# Design review: a nanobody against an antibiotic biosynthesis monooxygenase family protein

The nanobody covered a surface where a helix runs through a loop into a strand, bordered by neighbouring helices and loops. The target was an antibiotic biosynthesis monooxygenase family protein from Hyphomicrobiales. All structures, and all judgments of whether an edit helped binding, were computed rather than measured.

Target sequence: MQCIAAKEQTREVATEVTVINKFAISPEAIDAFLAEFRAHRDLLAAQPGFLDGALYRKVDGPGRFTIVNLARWGSVEALRSARDALVRAYAARGEDPSSAYRRLGVEADLATYQALESY

Starting nanobody: QVQLVESGGGLVQAGGSLRLSCAASGINDGIYVGGWYRQAPGKERELVAGINLRLGITYYADSVKGRFTISRDNAKNTVYLQMNSLKPEDTAVYYCAAQLNRNRGVIYWGQGTQVTVSS

The predicted pose of the binder on its target:
């Protein structure tokens, strides 16, 4: 009698991560940067695991970055899968996702974070 | 209990059309992101099309652009894939995936539906 199936189970709640990507971009390159960024965003934001995102322009302060993107993902695994899809899409054209940014002279600080606390 | 049920697969001649449906049941908060993946024998599963229902953003793999259209019903409980101008290389098992608005950290998957395109 199979009164108990082994629990395959655990539908574990994965830990959210936040991508915080910061870009230093010359004024002349901003429009071209935004076009390329939006192509990346459209691919990434339509994939399972994406939670939300926001793009910010610096309006004040001595910091060196002119644009900051925040994107929340339900897990690092979902983020990695989405990035793999982005890499594959560009590889089909003989490029990588950062090629346009390099041609535009964009400097980037790319990292993924977990929340330590909210206040 | 959340379930995704796929339908609409089958055998079709090249140049023909099929419409896949992915209906989410057991939900009361709608789909946030829906996607269609496919896996052909001996190949890795690949994202074919994605839709973020809140942002209104769609993504298509290069191999299907202009031929496939992802959409949803008004209630945001069903995601569709309209597949036109089908080619033999579109032959695969097609899987839907979805995130729900109130629990975006969980990705649900359908069981898969076979699409076979003959010459």
């Amino acid at each position: 009698m199979q009164c108990i199936a082994a629990k395959e189970q655990t539908r574990e709640v994965a830990t959210e991560v936040t991508v915080i990507n910061k870009f230093a971009i010359s004024p002349e390159a901003i429009d071209a940067f935004l076009a390329e960024f939006r192509a990346h965003r459209d691919l990434l934001a339509a994939q399972p695991g994406f939670l939300d995102g926001a793009l910010y322009r610096k309006v004040d302060g001595p910091g060196r970055f002119t644009i900051v993107n925040l994107a929340r993902w339900g897990s690092v695994e979902a983020l990695r899968s989405a990035r793999d899809a982005l890499v594959r899409a560009y590889a089909a054209r003989g490029e990588d996702p950062s090629s346009a940014y390099r041609r535009l002279g964009v400097e980037a600080d790319l990292a993924t974070y977990q929340a330590l606390e909210s206040y | 209990q959340v379930q995704l049920v796929e339908s609409g697969g089958g055998l079709v001649q090249a140049g023909g059309s099929l419409r896949l449906s992915c209906a989410a049941s057991g939900i009361n908060d709608g789909i946030y992101v829906g996607g269609w993946y496919r896996q052909a024998p001996g190949k890795e599963r690949e994202l074919v099309a994605g839709i973020n229902l809140r942002l209104g953003i769609t993504y298509y793999a290069d191999s299907v652009k202009g031929r496939f259209t992802i959409s949803r019903d008004n209630a945001k409980n069903t995601v569709y894939l309209q597949m036109n101008s089908l080619k033999p290389e579109d032959t695969a098992v097609y899987y839907c995936a979805a995130q729900l608005n109130r629990n975006r950290g969980v990705i649900y998957w359908g069981q898969g539906t076979q699409v076979t395109v003959s010459s």

Numbering is sequential along each chain and follows no antibody scheme. Residues belong to the binder unless marked as the target's.

At the start, V33 in CDR1 and Q99 and I107 in CDR3 gathered around target P48. Y32, N52, Q99 and R104 hydrogen-bonded to backbone groups between target A45 and L51, and framework E44 formed a salt bridge with target R88. Each round was built on and compared with the best design so far, called the reference.

## Round 1: V106T+I107V

In CDR3, V106 had no consistent target contact, while I107 rested on target P48. The modelled interface after V106T+I107V was plausibly more stable, and this variant became the reference.

V107 still rested on target P48, T106 stayed free, and the R45 backbone gained a hydrogen bond to target R88. Valine seemed large enough for the proline, but neither edit could be credited alone.

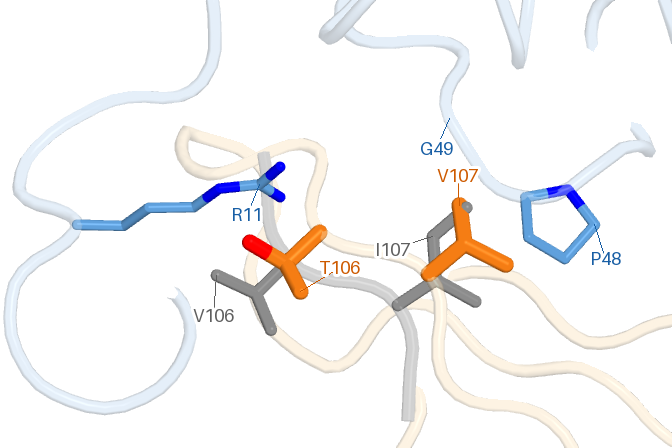
V106T+I107V near target R11, P48 and G49, with old side chains gray, new ones orange and target residues blue. In every panel, a dashed line is a polar contact in that particular model; the text follows the consensus of the predictions, so the two can differ.

## Round 2: I57P+Y59T+G105N

In CDR2, I57 lay against target D42 and Y59 against target L43; in CDR3, G105 grazed target G49, L51 and G74. According to the model, these edits likely diminished binding greatly, and they were dropped.

No reliable pose emerged. Proline may have distorted the backbone, while threonine lacked tyrosine's broad packing surface.

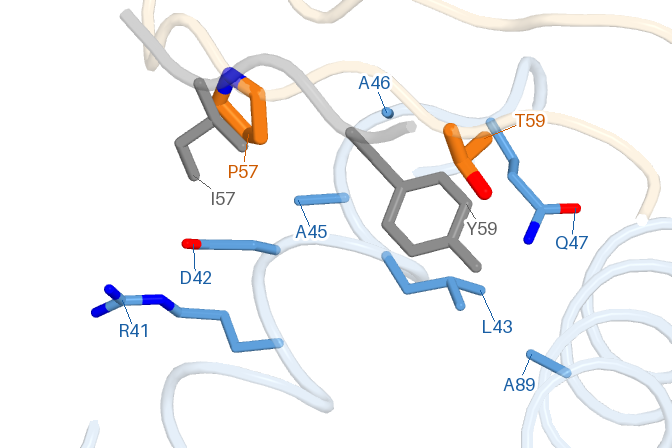
I57P+Y59T near target D42, L43 and A46.

## Round 3: V33G+Q99N

V33 contacted target Q47 and P48. Q99 covered target P48 and G49 and hydrogen-bonded to the backbone of target G49 and F50. In this variant, the predicted interaction was greatly weakened, so the reference stood.

G33 held no contact, and N99 only brushed the target loop. Shortening both side chains probably left the interface underfilled.

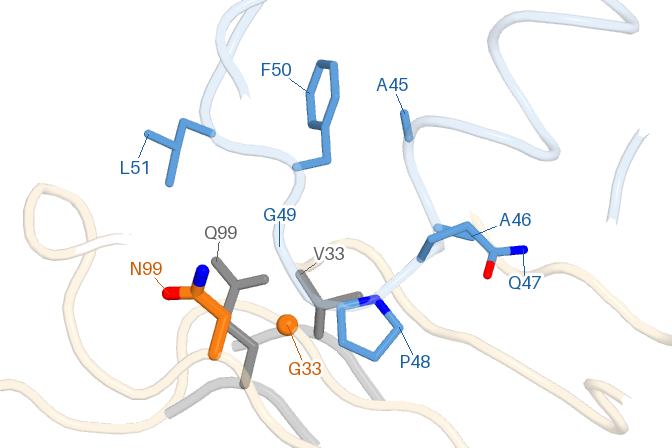
V33G+Q99N along target A45 to L51.

## Round 4: V33R+L55R+R102N

V33 sat against target Q47 and P48, CDR2's L55 skimmed target A45 and F50, and CDR3's R102 had no lasting partner. Upon these edits, the complex was predicted to form far less readily, and none was kept.

The binder could not be placed confidently. Long, charged arginines may have been poor matches for this largely uncharged patch.

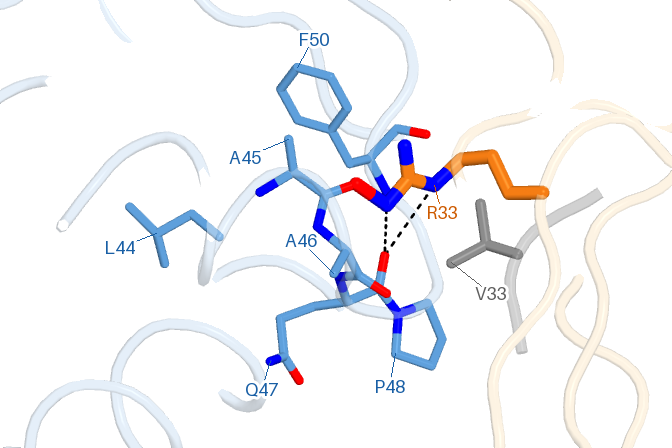
V33R near target A46, Q47 and P48.

## Round 5: Y32R+V33G

In the reference's CDR1, Y32 had no consistent contact, and V33 met target Q47 and P48. The modelled interface after Y32R+V33G was plausibly less stable, and the pair was set aside.

R32 bonded to the backbone of target L51, and R104 paired with target E16. However, G33 scarcely reached target P48, and hydrogen bonds to target F50 and R88 disappeared. The losses apparently outweighed the gains.

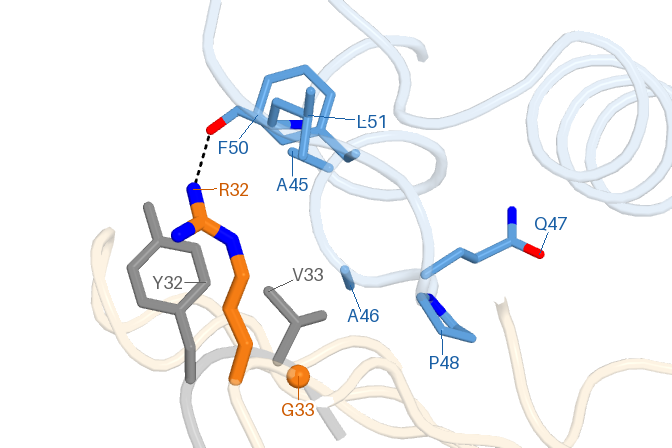
Y32R+V33G near target Q47, P48 and L51.

## Round 6: V33G+Q99N+G105S

V33 and Q99 flanked target P48, while G105 lightly touched target G49, L51 and G74. By the model's account, the combination likely diminished binding, and it was not kept.

G33 and N99 made only glancing contacts, but S105 settled against target G74 and Y32 bonded to the backbone of target L51. The setback was smaller than in round 3, suggesting that serine partly compensated here.

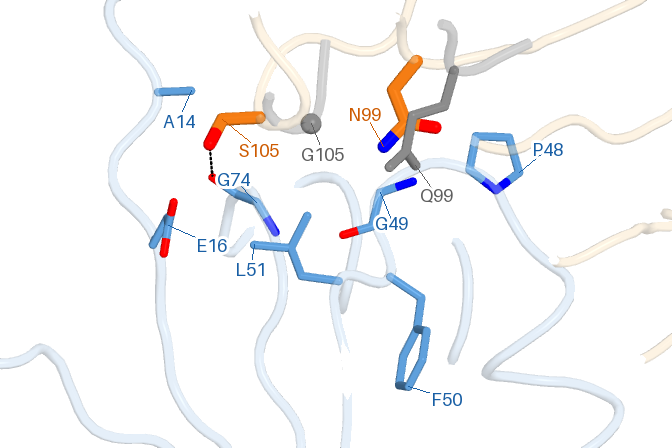
Q99N+G105S near target P48, L51 and G74.

## Round 7: N52G+L55V+Y59L

Within CDR2, N52 bonded to the backbone of target A45, L55 grazed target A45 and F50, and Y59 leaned on target L43. In this variant, the computed interaction was severely weakened, leaving the reference unchanged.

Its pose was uncertain. Losing asparagine's hydrogen-bonding amide while shrinking two packing residues may have loosened CDR2's hold.

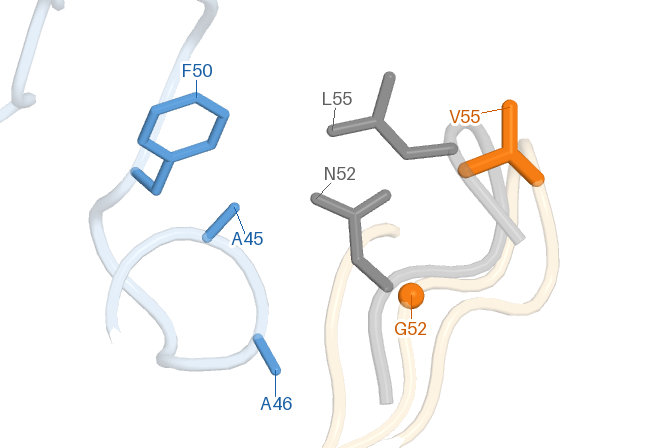
N52G+L55V laid onto the reference pose, near target A45, A46 and F50.

## Round 8: I57T+A98V+G105T

I57 rested on target D42; in CDR3, A98 brushed target P48 and G105 brushed target G49, L51 and G74. With these edits, the complex was expected to form much less readily, and they were discarded.

The pose shifted. T57 still met target D42, T105 and Y32 engaged target L51, and V98 had no stable contact. Framework Y37, R45 and L47 lost their respective contacts with target Q47, R88 and A85, which may have been the greater cost.

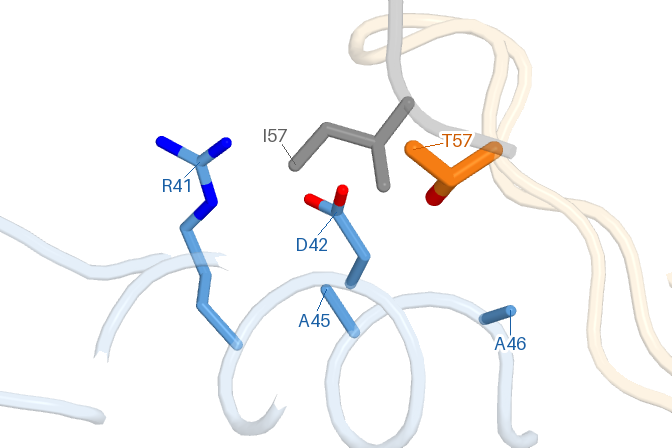
I57T near target R41, D42 and A46.

## Round 9: V33F+G34D

V33 lay on target Q47 and P48, and neighbouring G34 just reached target A46 and P48. The predicted interface after V33F+G34D was plausibly far less stable, so neither edit was retained.

No dependable pose was found. A bulky ring and a possibly buried charge may both have been hard to accommodate.

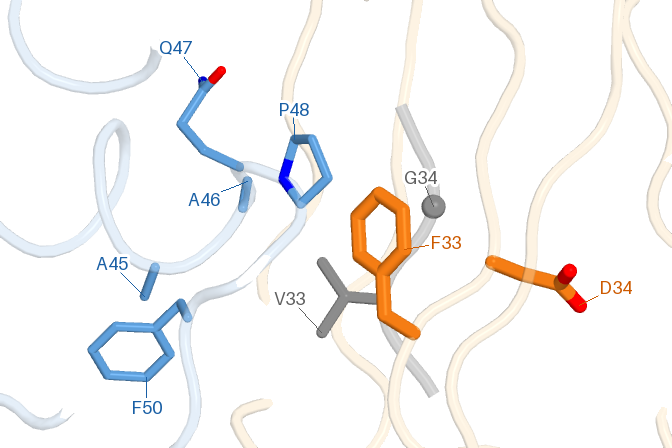
V33F+G34D near target A46, Q47 and P48.

## Round 10: G50N+N52I+G105L

CDR2's G50 grazed target A46, N52 bonded to the backbone of target A45, and G105 skimmed target G49, L51 and G74. The model indicated that these edits likely cut binding sharply, and the reference stayed.

The placement was unresolved. Isoleucine could not supply a side-chain hydrogen bond, and replacing the glycines may have caused crowding.

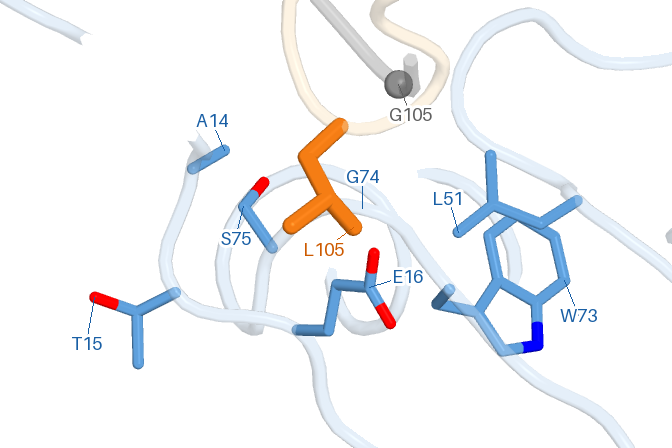
G105L laid onto the reference pose, near target L51, G74 and S75.

## Round 11: G50F+A98L

G50 lightly touched target A46, as A98 did target P48. In the G50F+A98L variant, the predicted interaction was much weaker, and it was abandoned.

There was no trustworthy pose to inspect. The small original residues probably left room that the target loop needed.

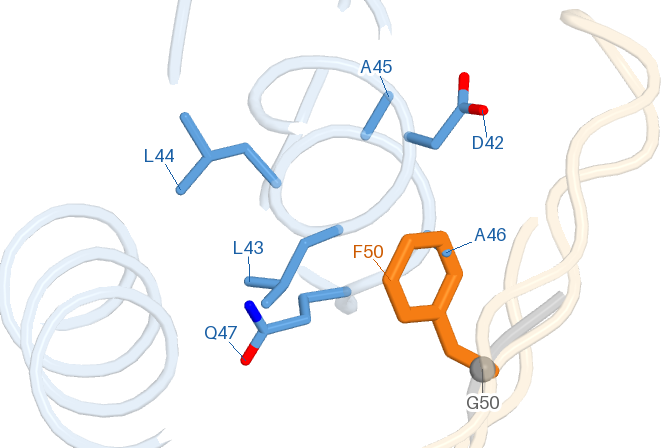
G50F laid onto the reference pose, near target L43, A46 and Q47.

## Round 12: V33G+G34A+Q99N

V33 and Q99 pressed on target P48, with Q99 also bonding to the loop's backbone; G34 grazed target A46 and P48. Upon these edits, the complex was predicted to form more readily, and the variant became the reference.

The binder shifted, with N99 against target P48 and G33 and A34 making only light contact. R104 gained packing against target L51 and the G105 backbone bonded to target S75, while L47 left target A85 and I57 left target D42. Only G34A distinguished this variant from round 3, so its methyl group made the difference in this setting, perhaps by reseating the loops.

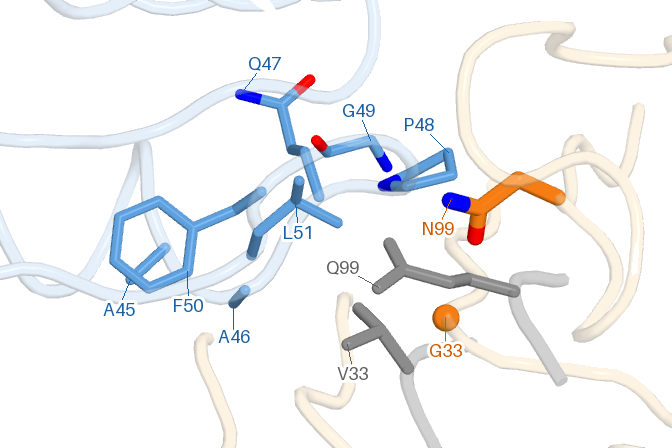
V33G+Q99N near target P48, G49 and F50.

## Round 13: N99Q+G105S

N99 rested on target P48, and the G105 backbone bonded to target S75. The modelled interface after N99Q+G105S was plausibly much less stable, and both edits were dropped.

Q99 recovered its backbone bonds to target G49 and F50, and contacts with target A85 and D42 returned. S105 met target G74 but lacked the bond to target S75. The older arrangement may have suited G33 and A34 poorly, though the contacts did not explain so large a decline.

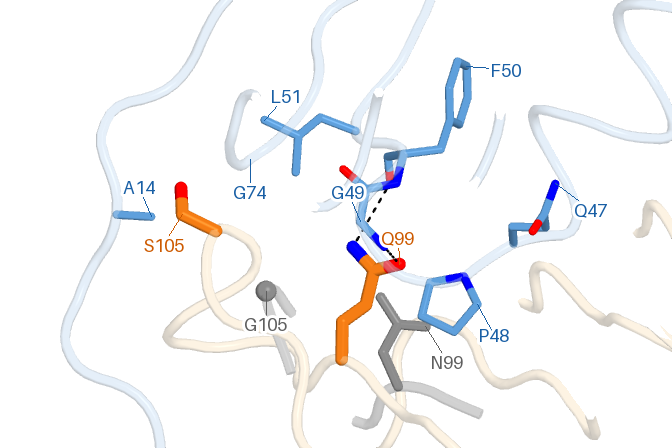
N99Q+G105S near target G49, F50 and G74.

## Round 14: Y32L+L53V+L100F

Y32 lay against target L51, while L53 in CDR2 and L100 in CDR3 had no regular target contact. From what the model said, these edits likely enhanced binding, and all entered the reference.

None of the new residues held a target contact. Instead, R54 gained a salt bridge with target D52 and a bond to the backbone of target L51, and N99 bonded to the backbone of target G49. Removing tyrosine may have admitted R54, but no edit was tested alone.

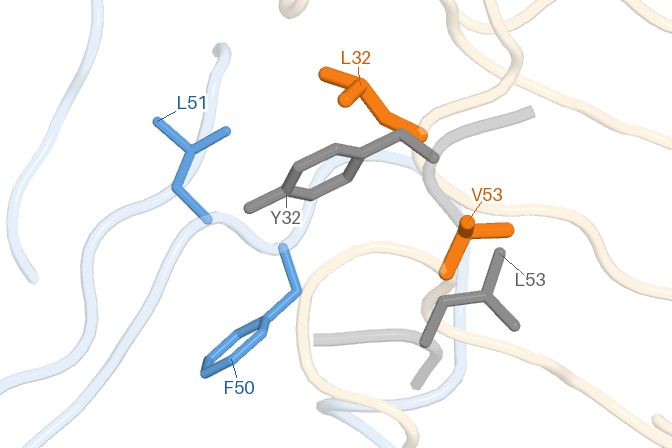
Y32L+L53V near target F50 and L51.

## Round 15: G50S+N99S

G50 skimmed target A46, while N99 contacted target P48 and bonded to the backbone of target G49. In this variant, the computed interaction was greatly weakened, and the reference remained.

S99 preserved both contacts, and S50 met target A46 and bonded to target Q47. D62 paired with target R93, but R54 lost its salt bridge to target D52 and Y59 left target D42. Even serine at position 50 may have displaced CDR2, although the mixed contact changes left the cause unclear.

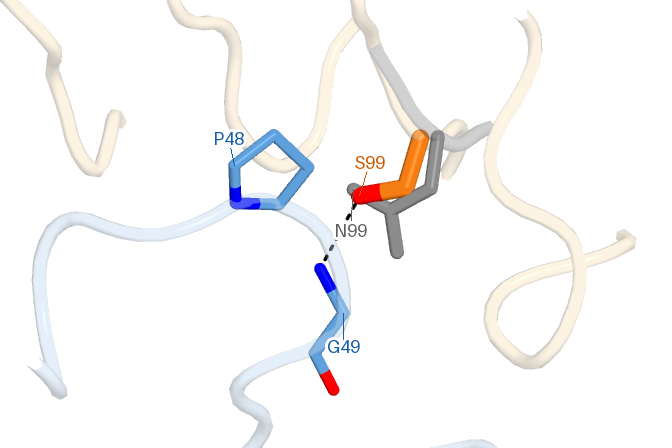
N99S near target P48 and G49.

## Round 16: N52Y+R104S+V107I

N52 bonded to the backbone of target A45 and F50. R104 paired with target E16 and lay on target L51, close to the like-charged target R72. V107 touched target P48 and A78. Upon these edits, the modelled complex formed far less readily, and they were not adopted.

No confident placement resulted. Losing the amide's bonds and the salt bridge probably outweighed any relief from repulsion.

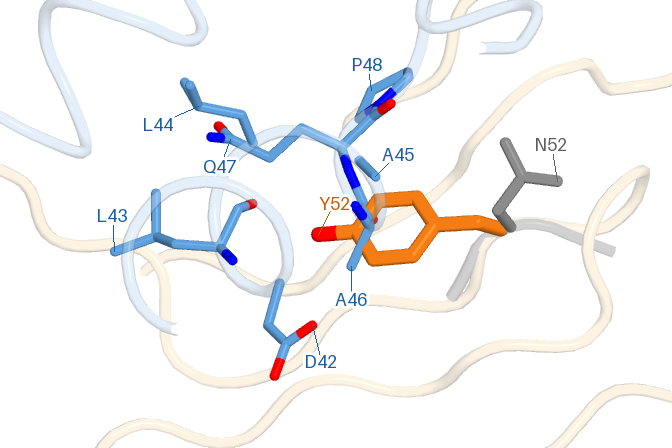
N52Y laid onto the reference pose, near target A45, A46 and Q47.

## The resulting design and what the target wants

The round 14 design was the best overall and was predicted to bind far better than the start. It carried Y32L+V33G+G34A+L53V+Q99N+L100F+V106T+I107V.

Final sequence: QVQLVESGGGLVQAGGSLRLSCAASGINDGILGAGWYRQAPGKERELVAGINVRLGITYYADSVKGRFTISRDNAKNTVYLQMNSLKPEDTAVYYCAANFNRNRGTVYWGQGTQVTVSS

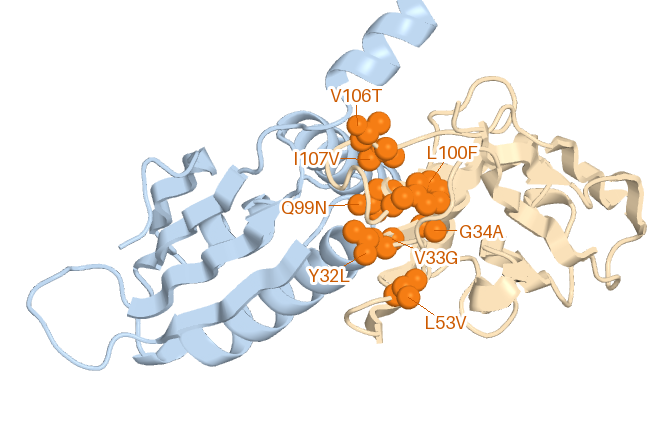
The final complex, with the target pale blue, the binder pale orange and side chains changed from the start as orange spheres.

The predictions favored a close fit around target A45 to L51, with polar groups meeting its exposed backbone: asparagine at 52 and 99, and arginine at 54. Nonpolar packing came from V107 on target P48 and from L47, L55, I57 and Y59 along the helix and loop. At the edges, R54, R104 and E44 complemented the charges of target D52, E16 and R88, respectively.

The predictions also favored small residues at 33, 34, 50, 98 and 105, although V33G+Q99N helped only alongside G34A. They disfavored bulk or charge at 33 and 34, enlarging G50 or A98, and replacing N52, I57 or Y59. Because these edits came in combinations, each preference remained an inference.